A single arginine on a helix marks the site studied here, on the small ribosomal subunit protein uS8 from the Microgenomates group. The rest of the site consists of strands and loops. The binder is a nanobody. Both chains are numbered sequentially as shown, so binder positions do not follow an antibody numbering scheme.

Target sequence: MFVVWQTTRVHPPFWRMPVVFPRTCCKRRTAGSDESEFLKGDMTDTIADMITRLRNGYAAHKTTVDMPHSKQKEAIGRLLEKEQYIEKLEVTGEGVEKALVLSLKYTEKRPVLTGIVRLSKPGLRKYSPANRIPRSLGGYGLTIVSTSMGIMSDKEAKKKGVGGELLCSVW

Starting nanobody sequence: QVQLVESGGGLVQAEGSLRLSCLVSGDISDRILMGWYRQAPGKQREFVARIFQAGETQYADSVRGRFTISKDNSKKTLYLQMGSLQPEDTAVYYCRLYPRDDYWGQGTQVTVSS

Backbone model:
């Protein structure tokens, strides 16, 4: 009675199994593919990311924070610079390699920006007409609003008589 | 007085791999952007990869999926792991720190033979 040696196959180690990378939970979207604007809203909250980097940077007493560029982040950063919550906003690179670098502002070793919070979120948007834009810290802070005329402060939105989406509150 | 010293370049066959290193010396307390650029013969210098403070990365489309940028803050070293190299990847590769005090290394030659 003979045993067939060809059955002595070595099993591959478990670590050699292919890693299964599940597609994102959004893979079953219709093949008609939504416009890039819709995909942006579903994929990331870039404003929340900016807010987190600012808070973490100030908490660690950093001189600067960096982040990938977006039009909304640049507009928000320009408002923060104008309102003296940060020292400077810089845009570096061109095209798709653009990045933002924000110089953090301190007075006597204390952060000038003491708080910043996301108001409108993907999945729960918040809008306000011009006369009902909430005031940050009773008027001592800044509410940033996205309007048909661009991203602007609560004061500027009220002056121009435009409402919009409430992006974040700063104090 | 920041100095950048690149190493790890050389000659490699197509589909091969190289790991570039950029040792950063001096005081960089401002936590500036770190990246790699390259210049092929007869072409303008182009962006290759960048790494942000939080560790996320950006890549040029031509190298996405083949190259990996990383850093080791304890060693003050920036890395570029280059895989699946092709002849069109032949270039002088530069380490860069920016934007405030724009620093460039002297470059390291990477040659990919077909």
């Amino acid at each position: 009675m003979f045993v067939v040696w060809q059955t002595t196959r070595v099993h591959p180690p478990f670590w050699r199994m292919p890693v299964v990378f599940p597609r994102t939970c959004c893979k079953r979207r219709t093949a008609g593919s939504d416009e890039s604007e819709f995909l942006k809203g579903d994929m990331t909250d870039t404003i929340a990311d900016m807010i987190t980097r600012l808070r973490n940077g100030y908490a660690a007493h950093k001189t600067t924070v960096d982040m990938p560029h977006s039009k909304q982040k640049e507009a928000i950063g320009r408002l923060l610079e104008k309102e003296q919550y940060i020292e400077k906003l810089e845009v570096t690179g061109e095209g798709v390699e653009k990045a933002l670098v924000l110089s953090l502002k301190y007075t006597e070793k204390r952060p000038v920006l003491t708080g910043i919070v996301r108001l409108s979120k993907p999945g729960l948007r918040k809008y306000s007409p011009a006369n009902r834009i909430p005031r940050s810290l009773g008027g001592y802070g800044l509410t940033i609003v996205s309007t048909s005329m661009g991203i602007m402060s609560d004061k500027e939105a009220k002056k121009k008589g435009v409402g919009g989406e409430l992006l974040c509150s700063v104090w | 007085q920041v100095q950048l010293v690149e190493s790890g370049g050389g000659l490699v066959q197509a589909e091969g791999s190289l790991r570039l290193s950029c040792l950063v010396s001096g005081d960089i307390s401002d936590r500036i952007l770190m990246g790699w650029y390259r210049q092929a013969p007869g072409k303008q210098r182009e962006f290759v990869a960048r790494i942000f403070q939080a560790g996320e990365t950006q890549y040029a489309d031509s190298v996405r999926g083949r190259f990996t940028i990383s850093k080791d803050n304890s060693k003050k070293t920036l890395y570029l792991q280059m895989g699946s190299l092709q002849p069109e990847d032949t270039a002088v590769y530069y380490c860069r720190l920016y934007p405030r005090d724009d620093y460039w290394g002297q470059g390291t030659q990477v040659t990919v033979s077909s």

That arginine, Arg53 of the target, was held by a salt bridge from Glu56 of the binder. Close by, the binder's Phe52 lay against target residues Asp66, Met67, Pro68 and Ala99, and its Arg50 side chain hydrogen-bonded to the backbone of Glu97. The binder's third loop reached Thr92, Val101 and Ser103. Structures and outcomes alike were computed from predicted models; nothing was measured. Each candidate was compared with the template, the best design up to that point.

## Candidate 1

The edits were Arg31 to Gln, Leu33 to Met and Arg100 to Glu. Together they made the modelled interaction weaker, and the template stayed as it was. In the template, Arg31 packed on the target's Lys62, Leu33 on Asp66 and Val101, and Arg100 hydrogen-bonded to Ser103. The candidate's predicted placement was too uncertain for its new contacts to be read. The exchange at position 100 reversed a charge, which may have contributed, but the three effects could not be separated.

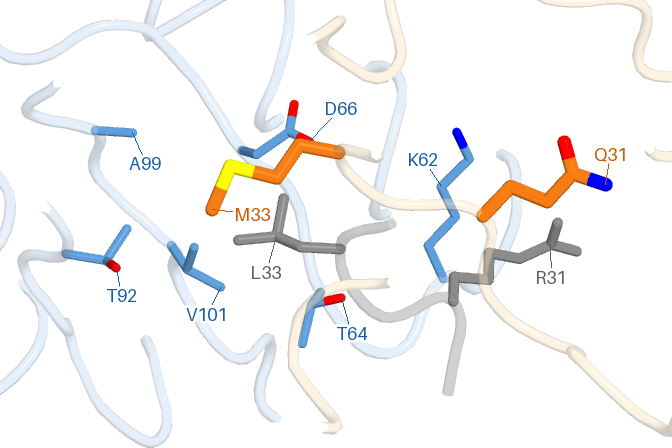
Close-up of Leu33 to Met and Arg31 to Gln, with the old side chains in gray, the new ones in orange and target residues, including Lys62, Asp66 and Val101, in blue. Throughout, dashed lines are the polar contacts of just the one model drawn; the description keeps to bonds found in a majority of the models.

## Candidate 2

Arg100 to Tyr was the only edit. Its predicted effect was negative, and the template was kept. Arg100 sat in the third loop, where it hydrogen-bonded to the target's Ser103. Tyrosine is aromatic and uncharged, so it may not have replaced that contact. This remained a guess, because the model gave no dependable position for the new side chain.

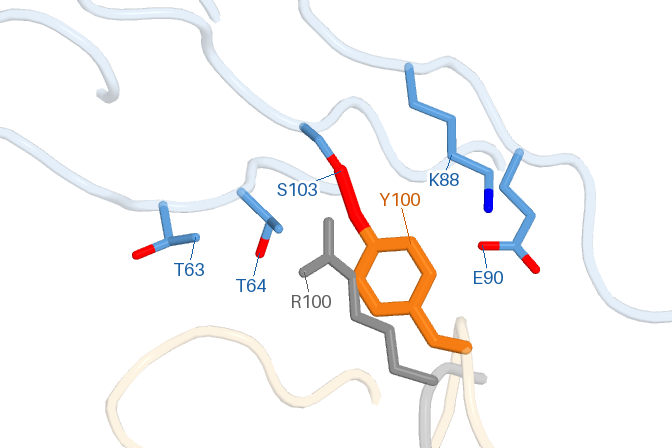
Close-up of Arg100 to Tyr, with target residues Thr63, Thr64, Lys88, Glu90 and Ser103.

## Candidate 3

Three edits in the second loop were combined: Arg50 to His, Phe52 to Leu and Gln53 to Ile. The modelled interaction became much weaker, and the template did not change. All three positions had been busy. Arg50 held the backbone of Glu97, Phe52 covered Asp66, Met67, Pro68 and Ala99, and the Gln53 side chain hydrogen-bonded to the backbones of Thr64 and Asp66. Isoleucine cannot form side-chain hydrogen bonds, a likely part of the loss. No reliable pose was available to show which edit mattered most.

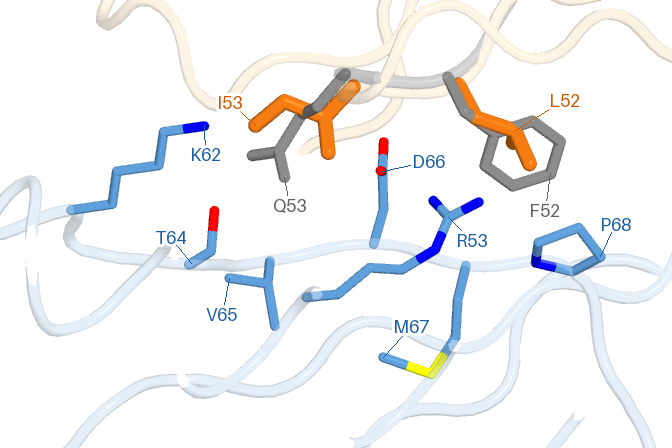
Close-up of Gln53 to Ile and Phe52 to Leu, with the candidate laid onto the template's pose and target residues including Thr64, Asp66, Met67 and Pro68.

## Candidate 4

Here Arg50 to His was joined by Phe52 to Lys and Tyr98 to His. The combination was expected to hurt binding badly, so the template was retained. Phe52 had lain on a largely nonpolar patch formed by Met67, Pro68 and Ala99, with Asp66 at its side, while Tyr98 packed on Thr92. Two aromatic residues near the target were thus exchanged, one for a charged lysine that probably suited the nonpolar patch less well. The new contacts could not be trusted, and the edits could not be ranked against one another.

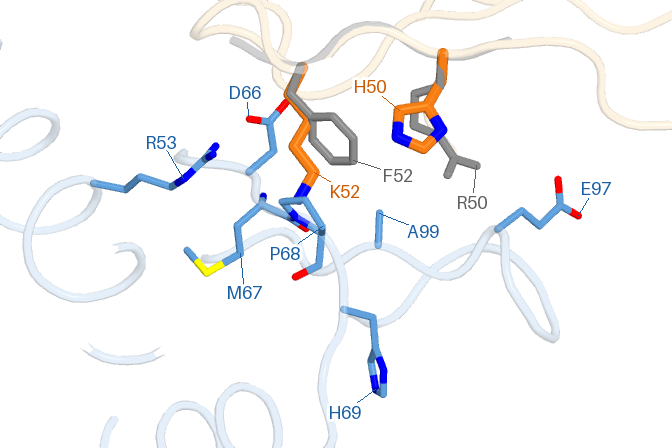
Close-up of Phe52 to Lys and Arg50 to His, with the candidate laid onto the template's pose and target residues including Asp66, Met67, Pro68, Glu97 and Ala99.

## Candidate 5

This candidate carried one edit in the first loop, Ile32 to Ser. The modelled interaction got far stronger, and the candidate became the template. Ile32 had made no lasting contact with the target. Ser32 hydrogen-bonded to Thr64 and packed on Asp66 and Val101, while neighboring Leu33 gained contact with Ala99. A hydrogen bond from Tyr37 to Glu97 was lost. A small polar side chain probably suited the polar neighbors Thr64 and Asp66 better than a greasy one.

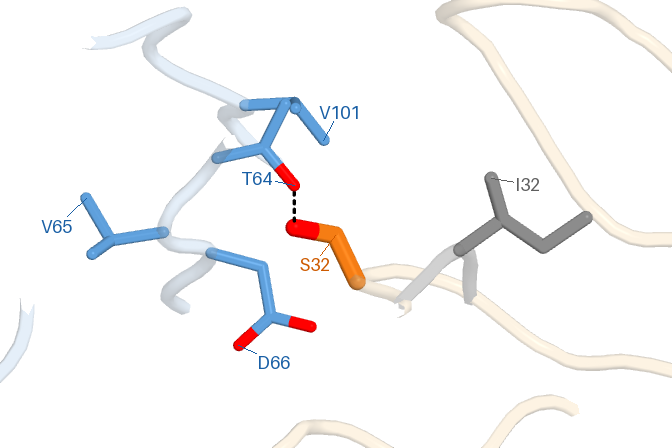
Close-up of Ile32 to Ser, with target residues Thr64, Val65, Asp66 and Val101.

## Candidate 6

Arg100 to Tyr was tested in the template that now contained Ser32. This time it was expected to help, and the candidate became the template. Arg100 had only grazed Thr63, Thr64, Glu90 and Ser103, and Tyr100 itself came no closer than a light touch on Thr92. The clearer changes were in its neighbors: the backbone of Leu33 hydrogen-bonded to Asp66, and Tyr98 packed on Thr64 and hydrogen-bonded to Glu90. Tyr98 gave up Thr92, and Pro99 gave up Glu90 and Val101. The same edit had looked harmful beside Ile32, so its value seemed to depend on its surroundings.

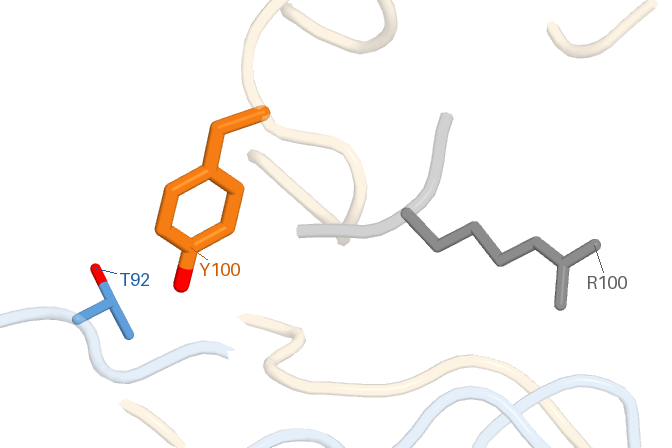
Close-up of Arg100 to Tyr, with the old binder laid onto the new pose and target residue Thr92.

## Candidate 7

Asp30 to Phe, Glu56 to Asp and Pro99 to Tyr were made together. The modelled interaction got weaker, and the template stood. Asp56 kept the salt bridge to the target's Arg53, and Tyr99 gained a hydrogen bond to Thr63. Phe30, however, lost the contact that Asp30 had made with Lys62. The pose also shifted: Ser32 lost its packing on Asp66 and Leu33 its packing on Val101, while Tyr37 regained a hydrogen bond to Glu97. Exchanging an acid for a neutral ring near Lys62 may have cost something, but the combination did not isolate it.

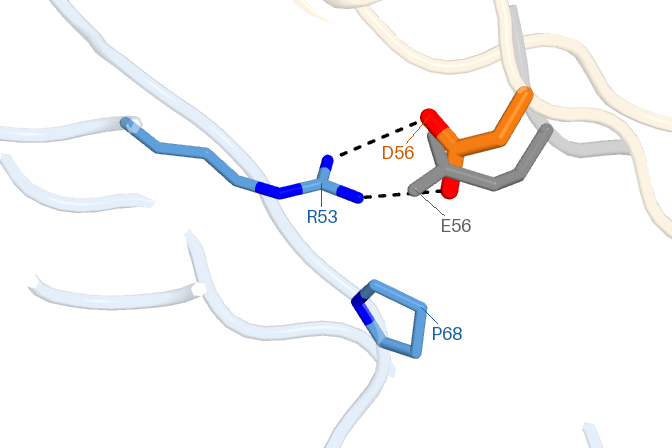
Close-up of Glu56 to Asp, with target residues Arg53 and Pro68.

## Candidate 8

The single edit Leu33 to Tyr was expected to hurt severely, and the template was unchanged. Leu33 had packed on the target's Asp66 and Val101, and its backbone had hydrogen-bonded to Asp66. Tyrosine is much larger, and it may not have fitted the space leucine filled. The candidate's own placement was too unsure to confirm this.

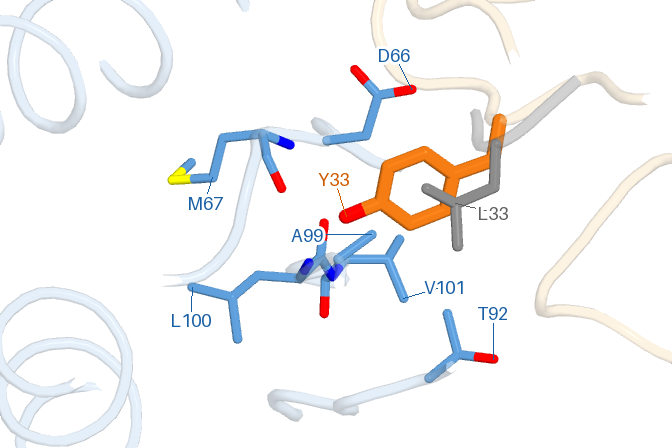
Close-up of Leu33 to Tyr, with the candidate laid onto the template's pose and target residues including Asp66, Ala99 and Val101.

## Candidate 9

Ser29 to Glu had a strongly negative predicted effect, leaving the template in place. The contacts did not explain why. Both serine and glutamate only brushed Lys62, and an acid near a lysine would ordinarily be welcome. Elsewhere, Tyr98 exchanged Thr64 for Thr92, and Tyr100 gained packing on Glu90.

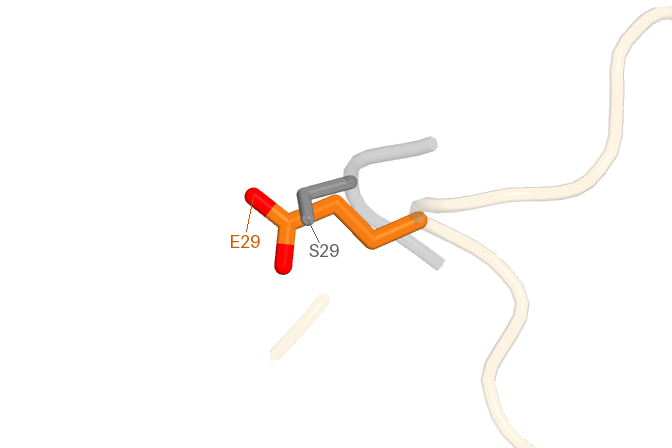
Close-up of Ser29 to Glu, with no target residue near enough to be drawn.

## Candidate 10

With Ser32 to Phe, the modelled interaction became much weaker, and the template held. Ser32 had hydrogen-bonded to Thr64 and packed on Asp66. Phe32 merely skimmed both residues, the pose shifted, and Tyr98 moved from Thr64 to Thr92. Phenylalanine is bulky and cannot form a side-chain hydrogen bond, which probably explains part of the drop. Ile32, also nonpolar, had likewise been inferior to serine here.

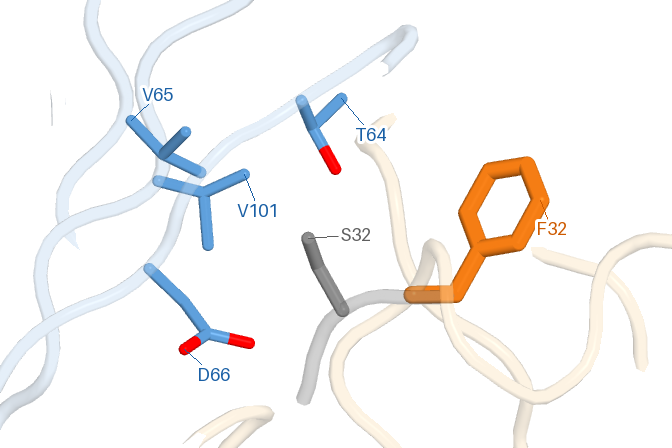
Close-up of Ser32 to Phe, with target residues Thr64, Val65, Asp66 and Val101.

## Candidate 11

Ser29 to Arg was also expected to hurt badly, and the template remained. Arg29 found no stable partner on the target. The pose shifted, costing the hydrogen bond from the Leu33 backbone to Asp66 and the packing of Tyr98 on Thr64 and Glu90, although Asp30 gained hydrogen bonds to Thr63 and Thr64. Since glutamate and arginine both failed here, charge sign alone was a poor explanation; the greater size of both side chains was a more consistent one.

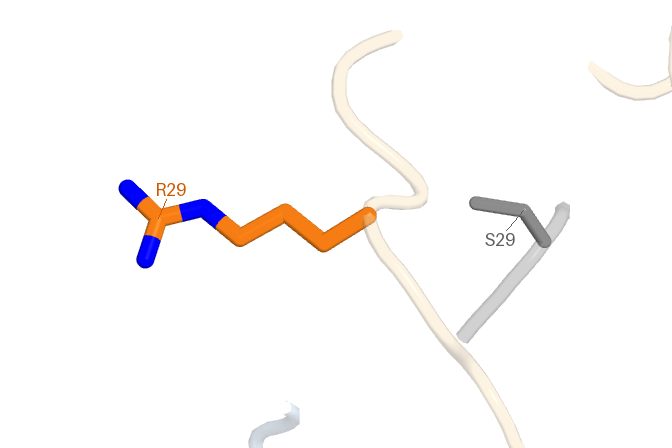
Close-up of Ser29 to Arg, with the old binder laid onto the new pose and no target residue near enough to be drawn.

## Candidate 12

Asp30 to Thr, Arg50 to Lys and Tyr98 to Lys were combined. The predicted effect was strongly negative, and the template was kept. Lys50 still hydrogen-bonded to the backbone of Glu97, so that contact survived. Tyr98 had packed on Thr64, Glu90 and Val101 and hydrogen-bonded to Glu90, whereas Lys98 packed only on Thr92. Thr30 lost the packing on Lys62. The loss of an aromatic ring at position 98 was a plausible contributor, though not an isolated one.

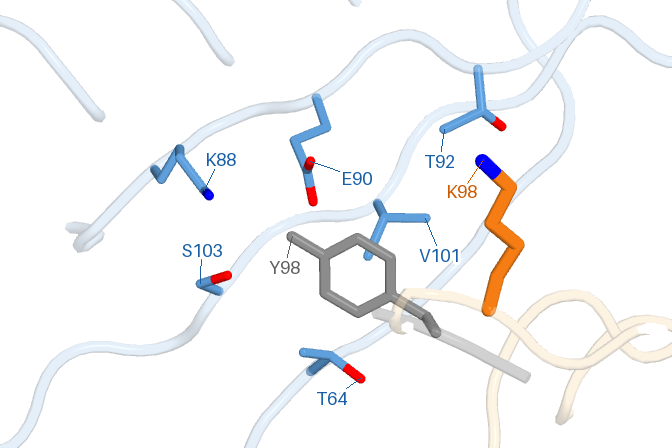
Close-up of Tyr98 to Lys, with target residues including Thr64, Glu90, Thr92 and Val101.

## Candidate 13

Arg50 to Gln, Glu56 to Asp and Pro99 to Tyr together made the modelled interaction stronger, and the candidate became the template. Gln50 kept the hydrogen bond to the backbone of Glu97 and packed on Glu97 rather than Ala99. Asp56 held Arg53 and was no longer listed close to the target's like-charged Asp49. Tyr99 hydrogen-bonded to Thr63. After a shift in pose, Phe47 reached Val96, Arg96 of the binder hydrogen-bonded to Thr92, and Tyr100 packed on Thr64. Ser32 and Leu33 lost some packing. The new polar and aromatic contacts may have outweighed those losses, but credit belonged to the set.

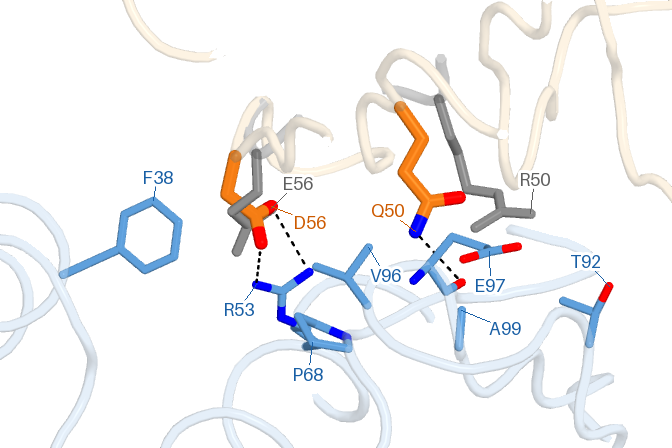
Close-up of Arg50 to Gln and Glu56 to Asp, with target residues including Arg53, Val96, Glu97 and Ala99.

## Candidate 14

The edits Asp30 to Tyr, Phe52 to Asp and Tyr59 to Val were expected to hurt greatly, and the template was not replaced. Asp30 had hydrogen-bonded to Thr63, and Phe52 had covered Asp66, Met67, Pro68 and Ala99; Tyr59 had only grazed Val96. An aspartate at position 52 would have put a negative charge near the target's Asp66, a likely penalty. No trustworthy pose emerged, and the contributions remained mixed.

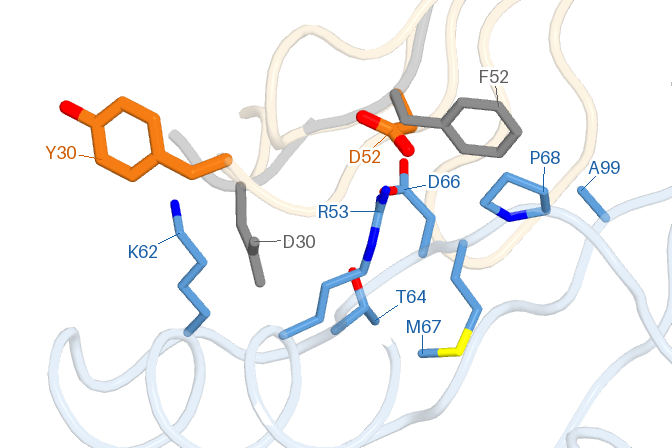
Close-up of Phe52 to Asp and Asp30 to Tyr, with the candidate laid onto the template's pose and target residues including Thr64, Asp66, Met67, Pro68 and Ala99.

## Candidate 15

Asp30 to Phe, Arg31 to Leu and Gln58 to Val were introduced together. The combination was expected to help, and the candidate became the template. Phe30 packed on Lys62 in place of Asp30's hydrogen bonds to Thr63. Val58 packed on Val96, which Gln58 had only skimmed, and position 31 lacked a steady contact before and after. Leu33 regained packing on Asp66, while Gln53 lost packing on Val65 and Asp66. The nonpolar match between Val58 and Val96 was a reasonable, unisolated source of the gain.

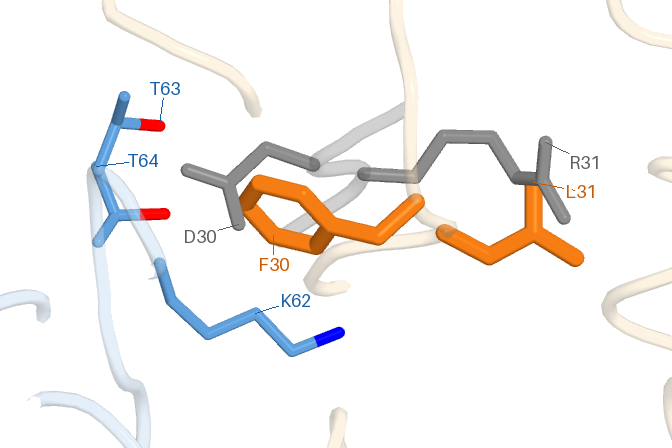
Close-up of Asp30 to Phe and Arg31 to Leu, with target residues Lys62, Thr63 and Thr64.

## Candidate 16

Leu33 to Ile left the predicted strength essentially level, so the template was not replaced. Ile33 kept both the backbone hydrogen bond to Asp66 and the packing on it. The two side chains are similar in size and equally nonpolar, which fits the near-tie.

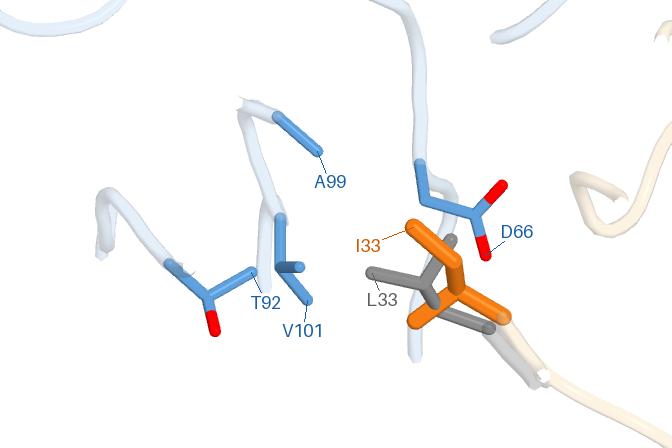
Close-up of Leu33 to Ile, with target residues Asp66, Thr92, Ala99 and Val101.

## Final design

The best design overall was candidate 15, predicted to bind far more strongly than the starting nanobody. It differed from the start at positions 30, 31, 32, 50, 56, 58, 99 and 100.

Final nanobody sequence: QVQLVESGGGLVQAEGSLRLSCLVSGDISFLSLMGWYRQAPGKQREFVAQIFQAGDTVYADSVRGRFTISKDNSKKTLYLQMGSLQPEDTAVYYCRLYYYDDYWGQGTQVTVSS

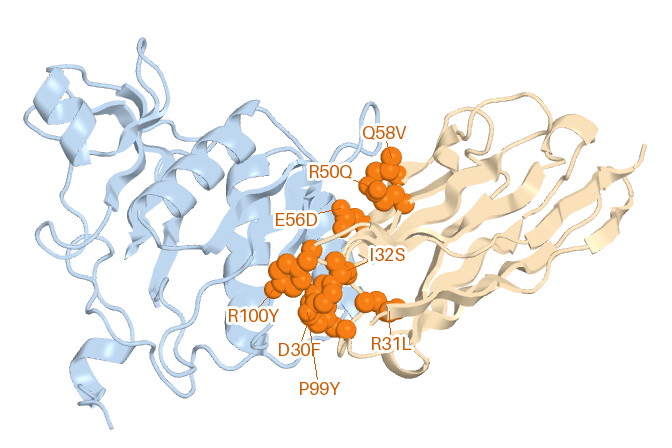
The whole final complex, with the target in pale blue, the binder in pale orange and the side chains that differ from the start as orange spheres.

## What this target wants from a binder

The predictions favored a small polar residue at binder position 32, beside Thr64 and Asp66: serine outdid both isoleucine and phenylalanine in single edits. Position 29 was best left as serine, since glutamate and arginine both hurt. Position 33 accepted leucine or isoleucine against Asp66, but not tyrosine.

Other lessons were less certain because edits came together. Phe52 appeared to anchor the patch of Asp66, Met67, Pro68 and Ala99; every set replacing it was much weaker. Sets replacing Tyr98, which contacted Glu90, Thr92 and Val101, fared equally poorly. Position 50 seemed to need a side chain able to hydrogen-bond to the Glu97 backbone, as glutamine did, and position 56 an acid to pair with Arg53. Val58 against Val96 and Tyr99 near Thr63 belonged to successful sets. Phe30 appeared in one weaker set and one stronger one, so it depended on its companions. Tyr100 was favored only once Ser32 was present.

The predictions therefore advised against bulk at positions 29 and 32, against tyrosine at position 33, and, more tentatively, against charge at position 52.